# Fitting a minibinder to a nucleotidyl transferase domain

A tryptophan sits in a loop at one end of this binding site, offering its broad aromatic ring to a partner. Beyond it lie several acidic side chains and a helix bearing valine and methionine. The target is a polymerase nucleotidyl transferase domain-containing protein from the Patescibacteria group.

Target sequence: MAAKIHLDQALLSQVRHYQENLTNAGIKARLIIFGSQAKKKAKPWSDIDVCVVSDIFGKNRHTERVRLMRLTDEISLDIEPHPYHPKDLADKWDPLAQEIRKYGVAWREAAP

The starting minibinder, 88 residues long: QVEDIDGILDDDDDTIEELERKLRELIELFNRTIARFNAFLARRARRGGGGEDDEEDEQIEAYYTYNIYQVLRLINKAIKRIRIARAQ

The binder meets the site mainly through its third helix. All structures and binding outcomes here come from prediction, not measurement. Each design mutates the best binder so far, called the reference.

## 1. Leu72→Ile and Arg73→Tyr

This pair appears highly detrimental to predicted binding. In the reference's third helix, Leu72 grazes target Leu77, while Arg73 hydrogen-bonds to the target's Ile79 backbone and rests against Glu80. The mutant cannot be placed reliably, so its contacts are unknown.

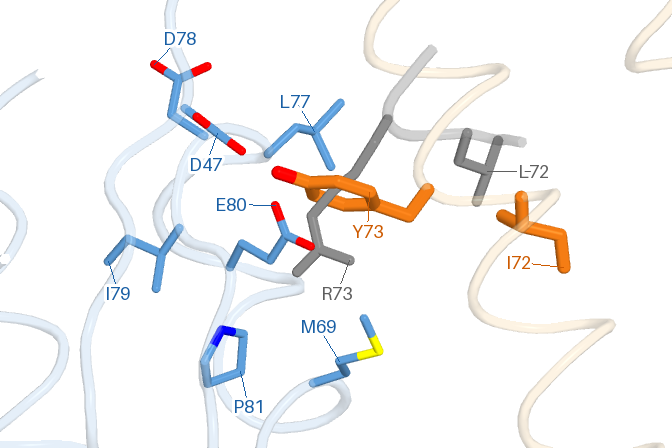
Arg73→Tyr and Leu72→Ile, with old side chains in gray, new ones in orange, and target residues including Leu77, Ile79 and Glu80 in blue. Here and below, any dashes link polar atoms that lie close in one sampled model; some don't hold up in repeat predictions, and the text doesn't count them.

## 2. Tyr69→Leu

The Tyr69→Leu form is predicted to perform worse than the reference. The tyrosine lies against target Met69, Arg70 and Asp73, hydrogen-bonding to the last. Leucine is smaller and cannot make that bond, but without a dependable model of the complex, this explanation is tentative.

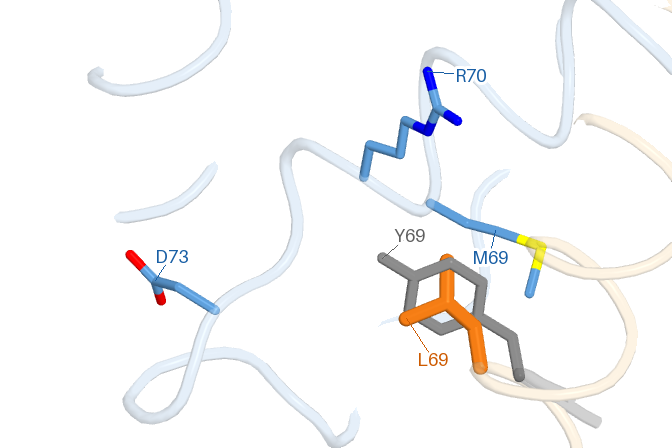
Tyr69→Leu beside target Met69, Arg70 and Asp73.

## 3. Arg73→Tyr

With Arg73→Tyr alone, modelled binding deteriorates. Tyrosine keeps the hydrogen bond to the target's Ile79 backbone and touches Leu77 and Glu80. It lacks arginine's positive charge, however, which probably suits this acidic neighbourhood.

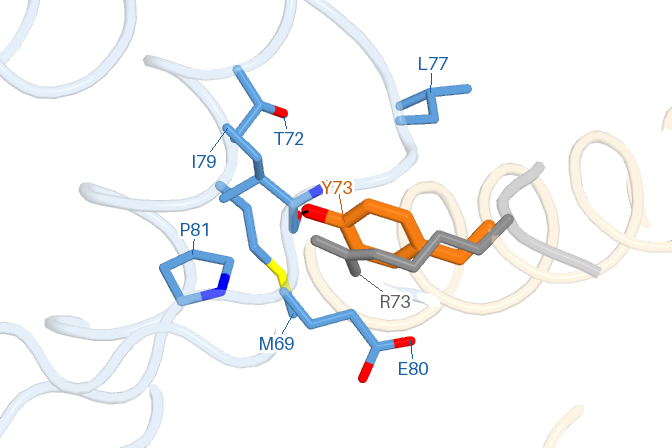
Arg73→Tyr among target Met69, Thr72, Leu77, Ile79 and Glu80.

## 4. Thr65→Leu

The computed verdict on Thr65→Leu is stabilizing for binding. Both side chains reach from the third helix to target Val66, but leucine is larger and wholly nonpolar, plausibly a better match for valine. Binder Ala62 and Tyr63 also gain contact with target His62. This design becomes the reference.

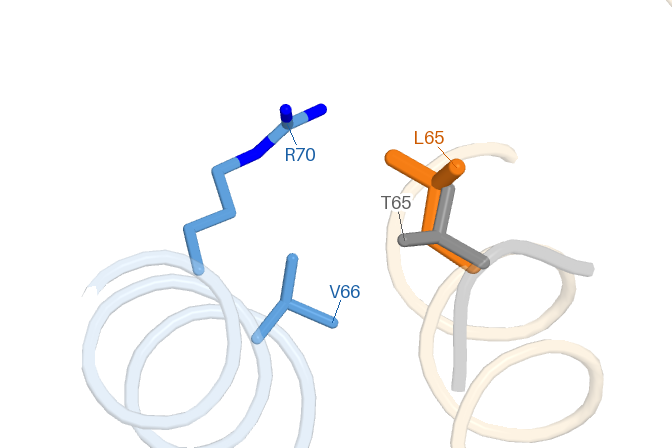
Thr65→Leu near target Val66 and Arg70.

## 5. Tyr66→Ile

If Tyr66→Ile is introduced, binding is expected to stay about the same. The tyrosine touches target His62, Arg65 and Met69 and hydrogen-bonds to Arg65. Isoleucine gives up the bond, keeps those neighbours and adds target Val66, while binder Tyr63 and Tyr69 lose some packing. The gains and losses may cancel, and the reference keeps Tyr66.

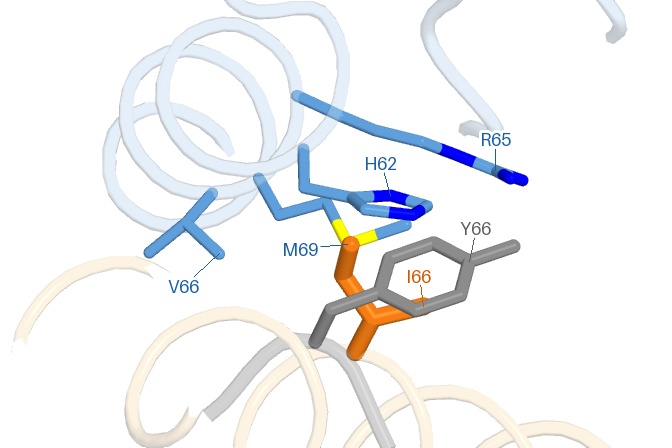
Tyr66→Ile with target His62, Arg65, Val66 and Met69.

## 6. Gln70→Lys and Asn76→His

Together these appear beneficial to predicted binding. Binder Gln70 only brushes the target, and its replacement finds no lasting partner. His76, like the asparagine before it, leans on target Leu77 and hydrogen-bonds to Asp78.

The larger shift is at binder Arg73, which gains hydrogen bonds to target Thr72 and the backbones of Met69 and Ile79, giving up contacts with Asp47 and Glu80. Binder Lys77 loses its packing against target Trp45. A better-seated arginine may explain the gain, though neither mutation can be credited alone. Both carry forward.

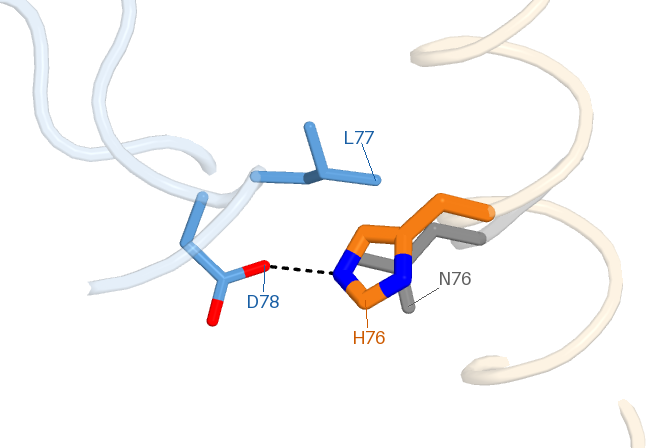
Asn76→His beside target Leu77 and Asp78.

## 7. Phe30→Leu, Asp54→Glu and Tyr69→Lys

This form performs far worse than the reference in the prediction. Binder positions 30 and 54 have no steady hold on the target before or after. Tyr69 covers target Val66, Met69 and Arg70, whereas lysine touches Met69 and Leu77 and forms a salt bridge with Asp73. That charge pair may be poor compensation for uncovering nonpolar surface, although losing the second helix's phenylalanine could also disturb the binder's fold.

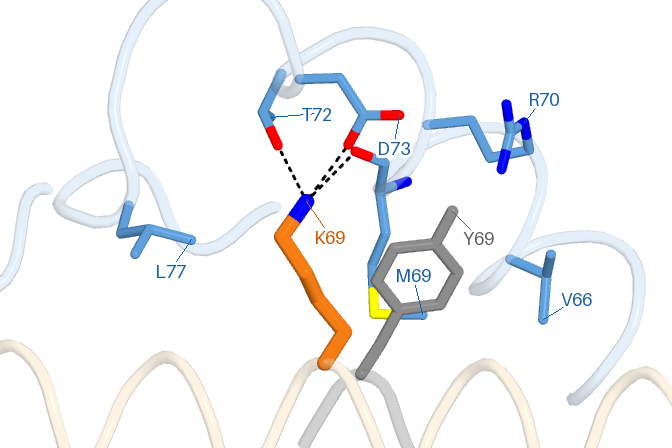
Tyr69→Lys among target Val66, Met69, Arg70, Asp73 and Leu77.

## 8. Tyr66→Trp, Tyr69→Gln and Lys77→Leu

Modelled binding deteriorates sharply with these mutations. In the reference, the two tyrosines cover the target helix from His62 to Arg70, and binder Lys77 lightly touches target Trp45 and Asp47. No trustworthy pose emerges for the mutant, so added bulk, added polarity and lost charge all remain possible causes.

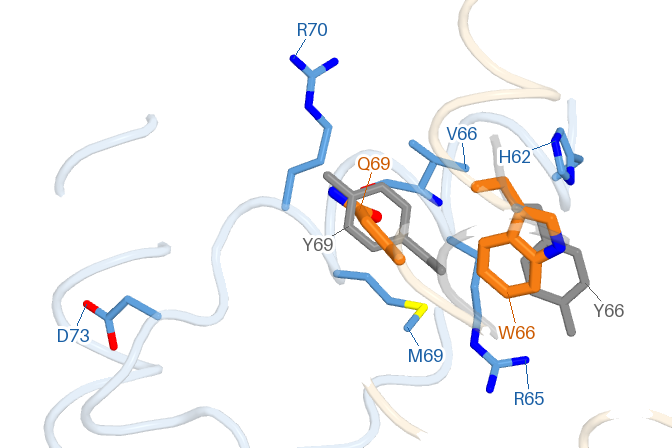
Tyr66→Trp and Tyr69→Gln with target His62, Arg65, Val66, Met69 and Arg70.

## 9. Asp53→Glu, Tyr69→Leu and Leu72→Ile

This combination is computed to stabilize binding. Binder position 53 stays out of the interface, Leu69 retains target Val66 and Met69 while releasing Arg70, and Ile72 just reaches target Leu77. Salt bridges appear from binder Lys70 to target Glu80 and from binder Lys77 to target Asp47.

Tyr69→Leu hurt on its own in design 2, so context seems to matter: Leu65 and Lys70 are now nearby, and other mutations accompany it. All three join the reference.

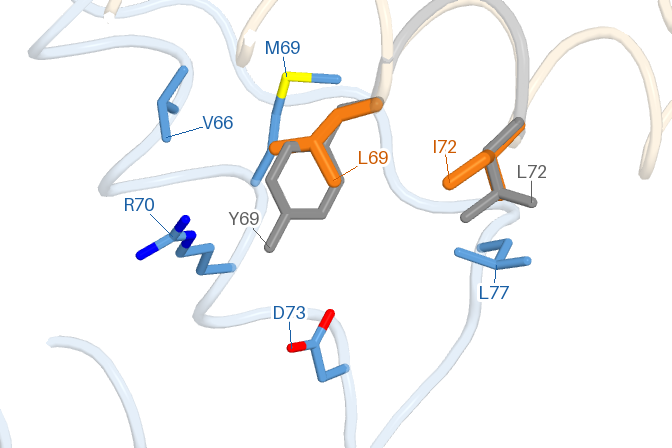
Tyr69→Leu and Leu72→Ile near target Val66, Met69, Arg70 and Leu77.

## 10. Gln59→Ile and Arg73→His

With these introduced, binding is expected to weaken greatly. Binder Gln59 only skims target Asn60. Arg73, by contrast, hydrogen-bonds to target Thr72 and the Met69 and Ile79 backbones, and pairs with Glu80. A shorter, mostly neutral histidine is unlikely to reproduce that network, though the mutant's placement is too uncertain to confirm it.

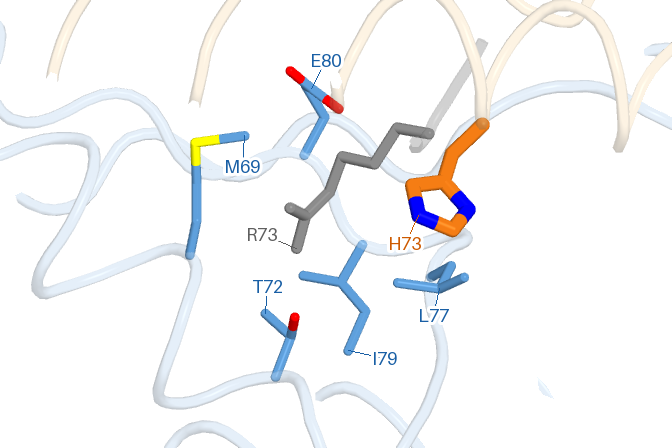
Arg73→His, overlaid on the reference pose, with target Met69, Thr72, Leu77, Ile79 and Glu80.

## 11. Glu17→Ala and Leu29→Glu

This pair appears inconsequential for predicted binding. Both positions lie in the binder's second helix, and neither engages the target before or after, which probably explains the result. The reference is unchanged.

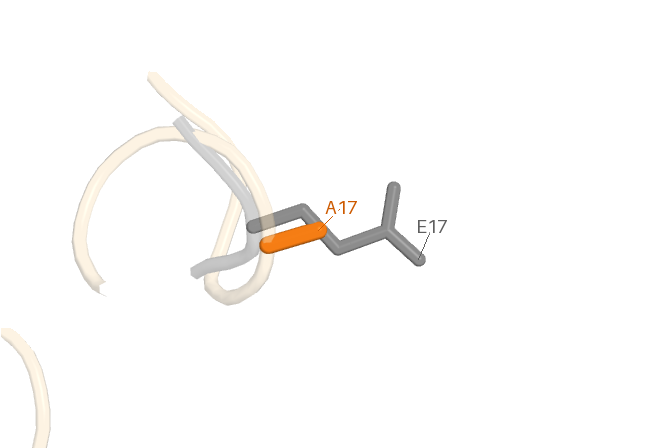
Glu17→Ala, with no target residue close enough to show.

## 12. Tyr66→Glu and Arg81→Phe

This form is predicted to perform far worse than the reference. Glu66 hydrogen-bonds to target His62 and forms a salt bridge with Arg65, but abandons the tyrosine's contact with Met69. Phe81 rests on target Trp45, as the arginine did.

Despite some new polar contacts elsewhere, binder Leu65 loses target Val66, Lys70 loses its salt bridge and His76 its hydrogen bond. Trading packing for charge at position 66 may unsettle the helix, but Phe81 could share the blame.

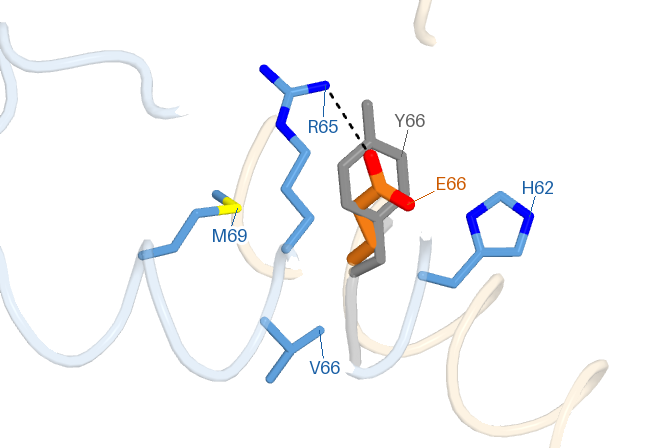
Tyr66→Glu facing target His62, Arg65, Val66 and Met69.

## 13. Ile5→Val and Lys70→Asp

Modelled binding falls far below the reference. Binder position 5, in the first helix, stays off the target. At position 70, a salt bridge to target Glu80 gives way to neighbouring negative charges, and binder Arg73 loses its own bridge to that glutamate. Repulsion is the likely explanation.

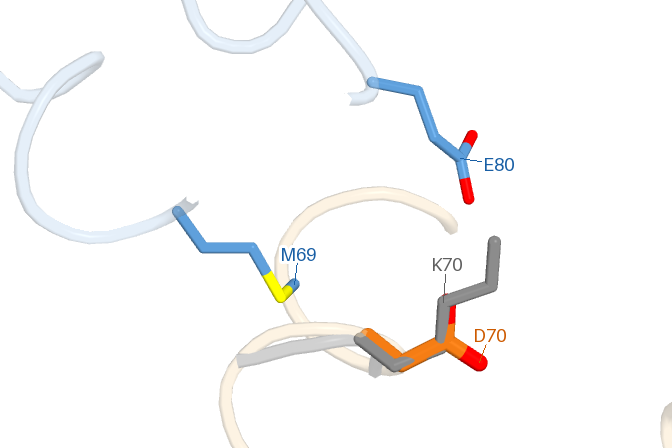
Lys70→Asp near target Met69 and Glu80.

## 14. Asp12→Glu, Tyr66→Glu and Arg81→Phe

The computed verdict is strongly destabilizing for binding. This design repeats design 12 and also lengthens Asp12, a binder loop residue lying against target Lys43 and Trp45. The extra mutation offers no rescue, and there is no reliable complex from which to read new contacts.

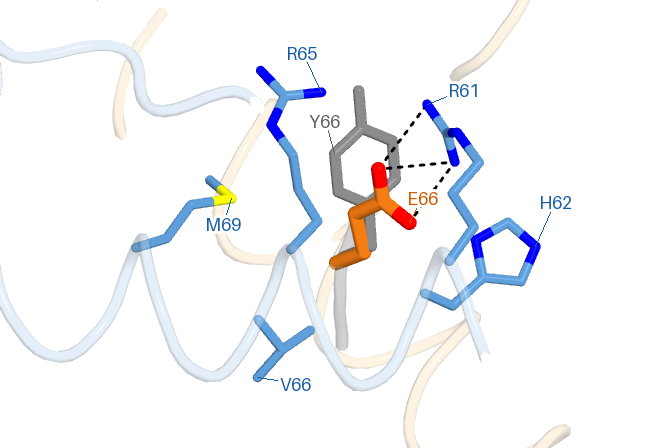
Tyr66→Glu with target Arg61, His62, Arg65, Val66 and Met69.

## 15. Ala62→Ser and Ile84→Glu

If both are introduced, binding is expected to weaken. Ser62 keeps the alanine's contacts with target His62 and Thr63 and adds a hydrogen bond to Thr63. At the other end of the interface, Glu84 still touches target Pro44 and Trp45. No lost contact explains the decline, but those rings may prefer nonpolar isoleucine to a carboxylate.

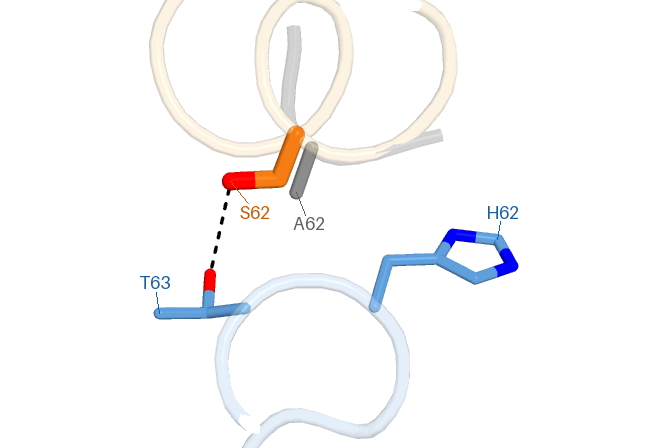
Ala62→Ser beside target His62 and Thr63.

## 16. Ile8→Leu, Leu69→Tyr and Lys70→Arg

These appear detrimental to predicted binding. Binder loop position 8 has no regular target partner in either form. Tyr69 regains target Arg70, but the binder's new Arg70 fails to keep the lysine's bridge to target Glu80. Binder Arg73 also loses its bond to the target's Met69 backbone, and Lys77 its bridge to target Asp47. Those losses may outweigh the restored packing.

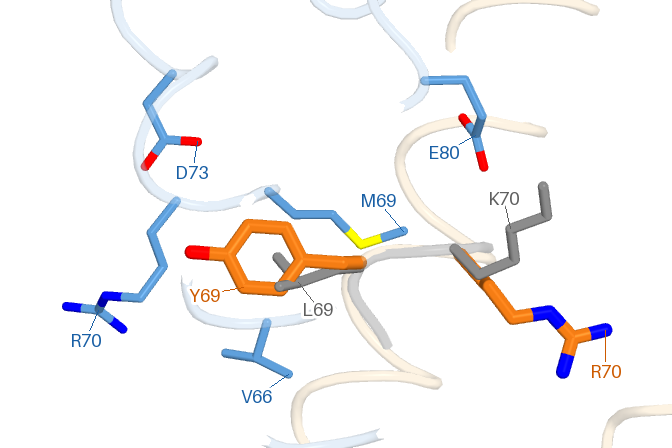
Leu69→Tyr and Lys70→Arg with target Val66, Met69, Arg70, Asp73 and Glu80.

## What this target wants

The best binder is design 9, predicted to bind far better than the start, with a confidently modelled interface. It carries Asp53→Glu, Thr65→Leu, Tyr69→Leu, Gln70→Lys, Leu72→Ile and Asn76→His.

Final sequence: QVEDIDGILDDDDDTIEELERKLRELIELFNRTIARFNAFLARRARRGGGGEEDEEDEQIEAYYLYNILKVIRLIHKAIKRIRIARAQ

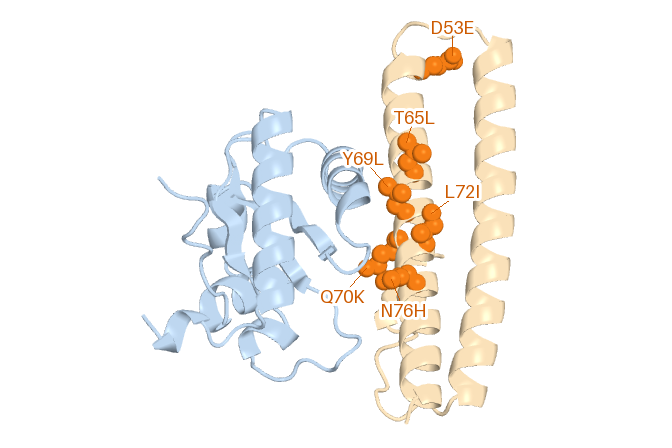
The final complex, with the target in pale blue, the binder in pale orange, and side chains that differ from the start as orange spheres.

The predictions favor a helix with packing at both ends and positive charge between. Against the target's Val66 and Met69, they favor leucine at binder position 65, the only gain traced to a single mutation, and tyrosine or isoleucine at 66. Position 69 suits leucine or tyrosine, depending on its neighbours.

In the middle, they favor binder Arg73 for its reach and hydrogen bonds, His76 beside target Leu77 and Asp78, and lysines at 70, 77 and 80 facing target Glu80, Asp47 and Asp78 respectively. Binder Asp12, Lys80, Arg81 and Ile84 surround target Trp45.

The predictions argue against replacing binder Arg73 with tyrosine or histidine. They also disfavor acids at binder positions 66, 70 and 84, and lysine or glutamine at 69, though each of these was tried only alongside other mutations. A new salt bridge seems a poor bargain here when it costs existing nonpolar packing.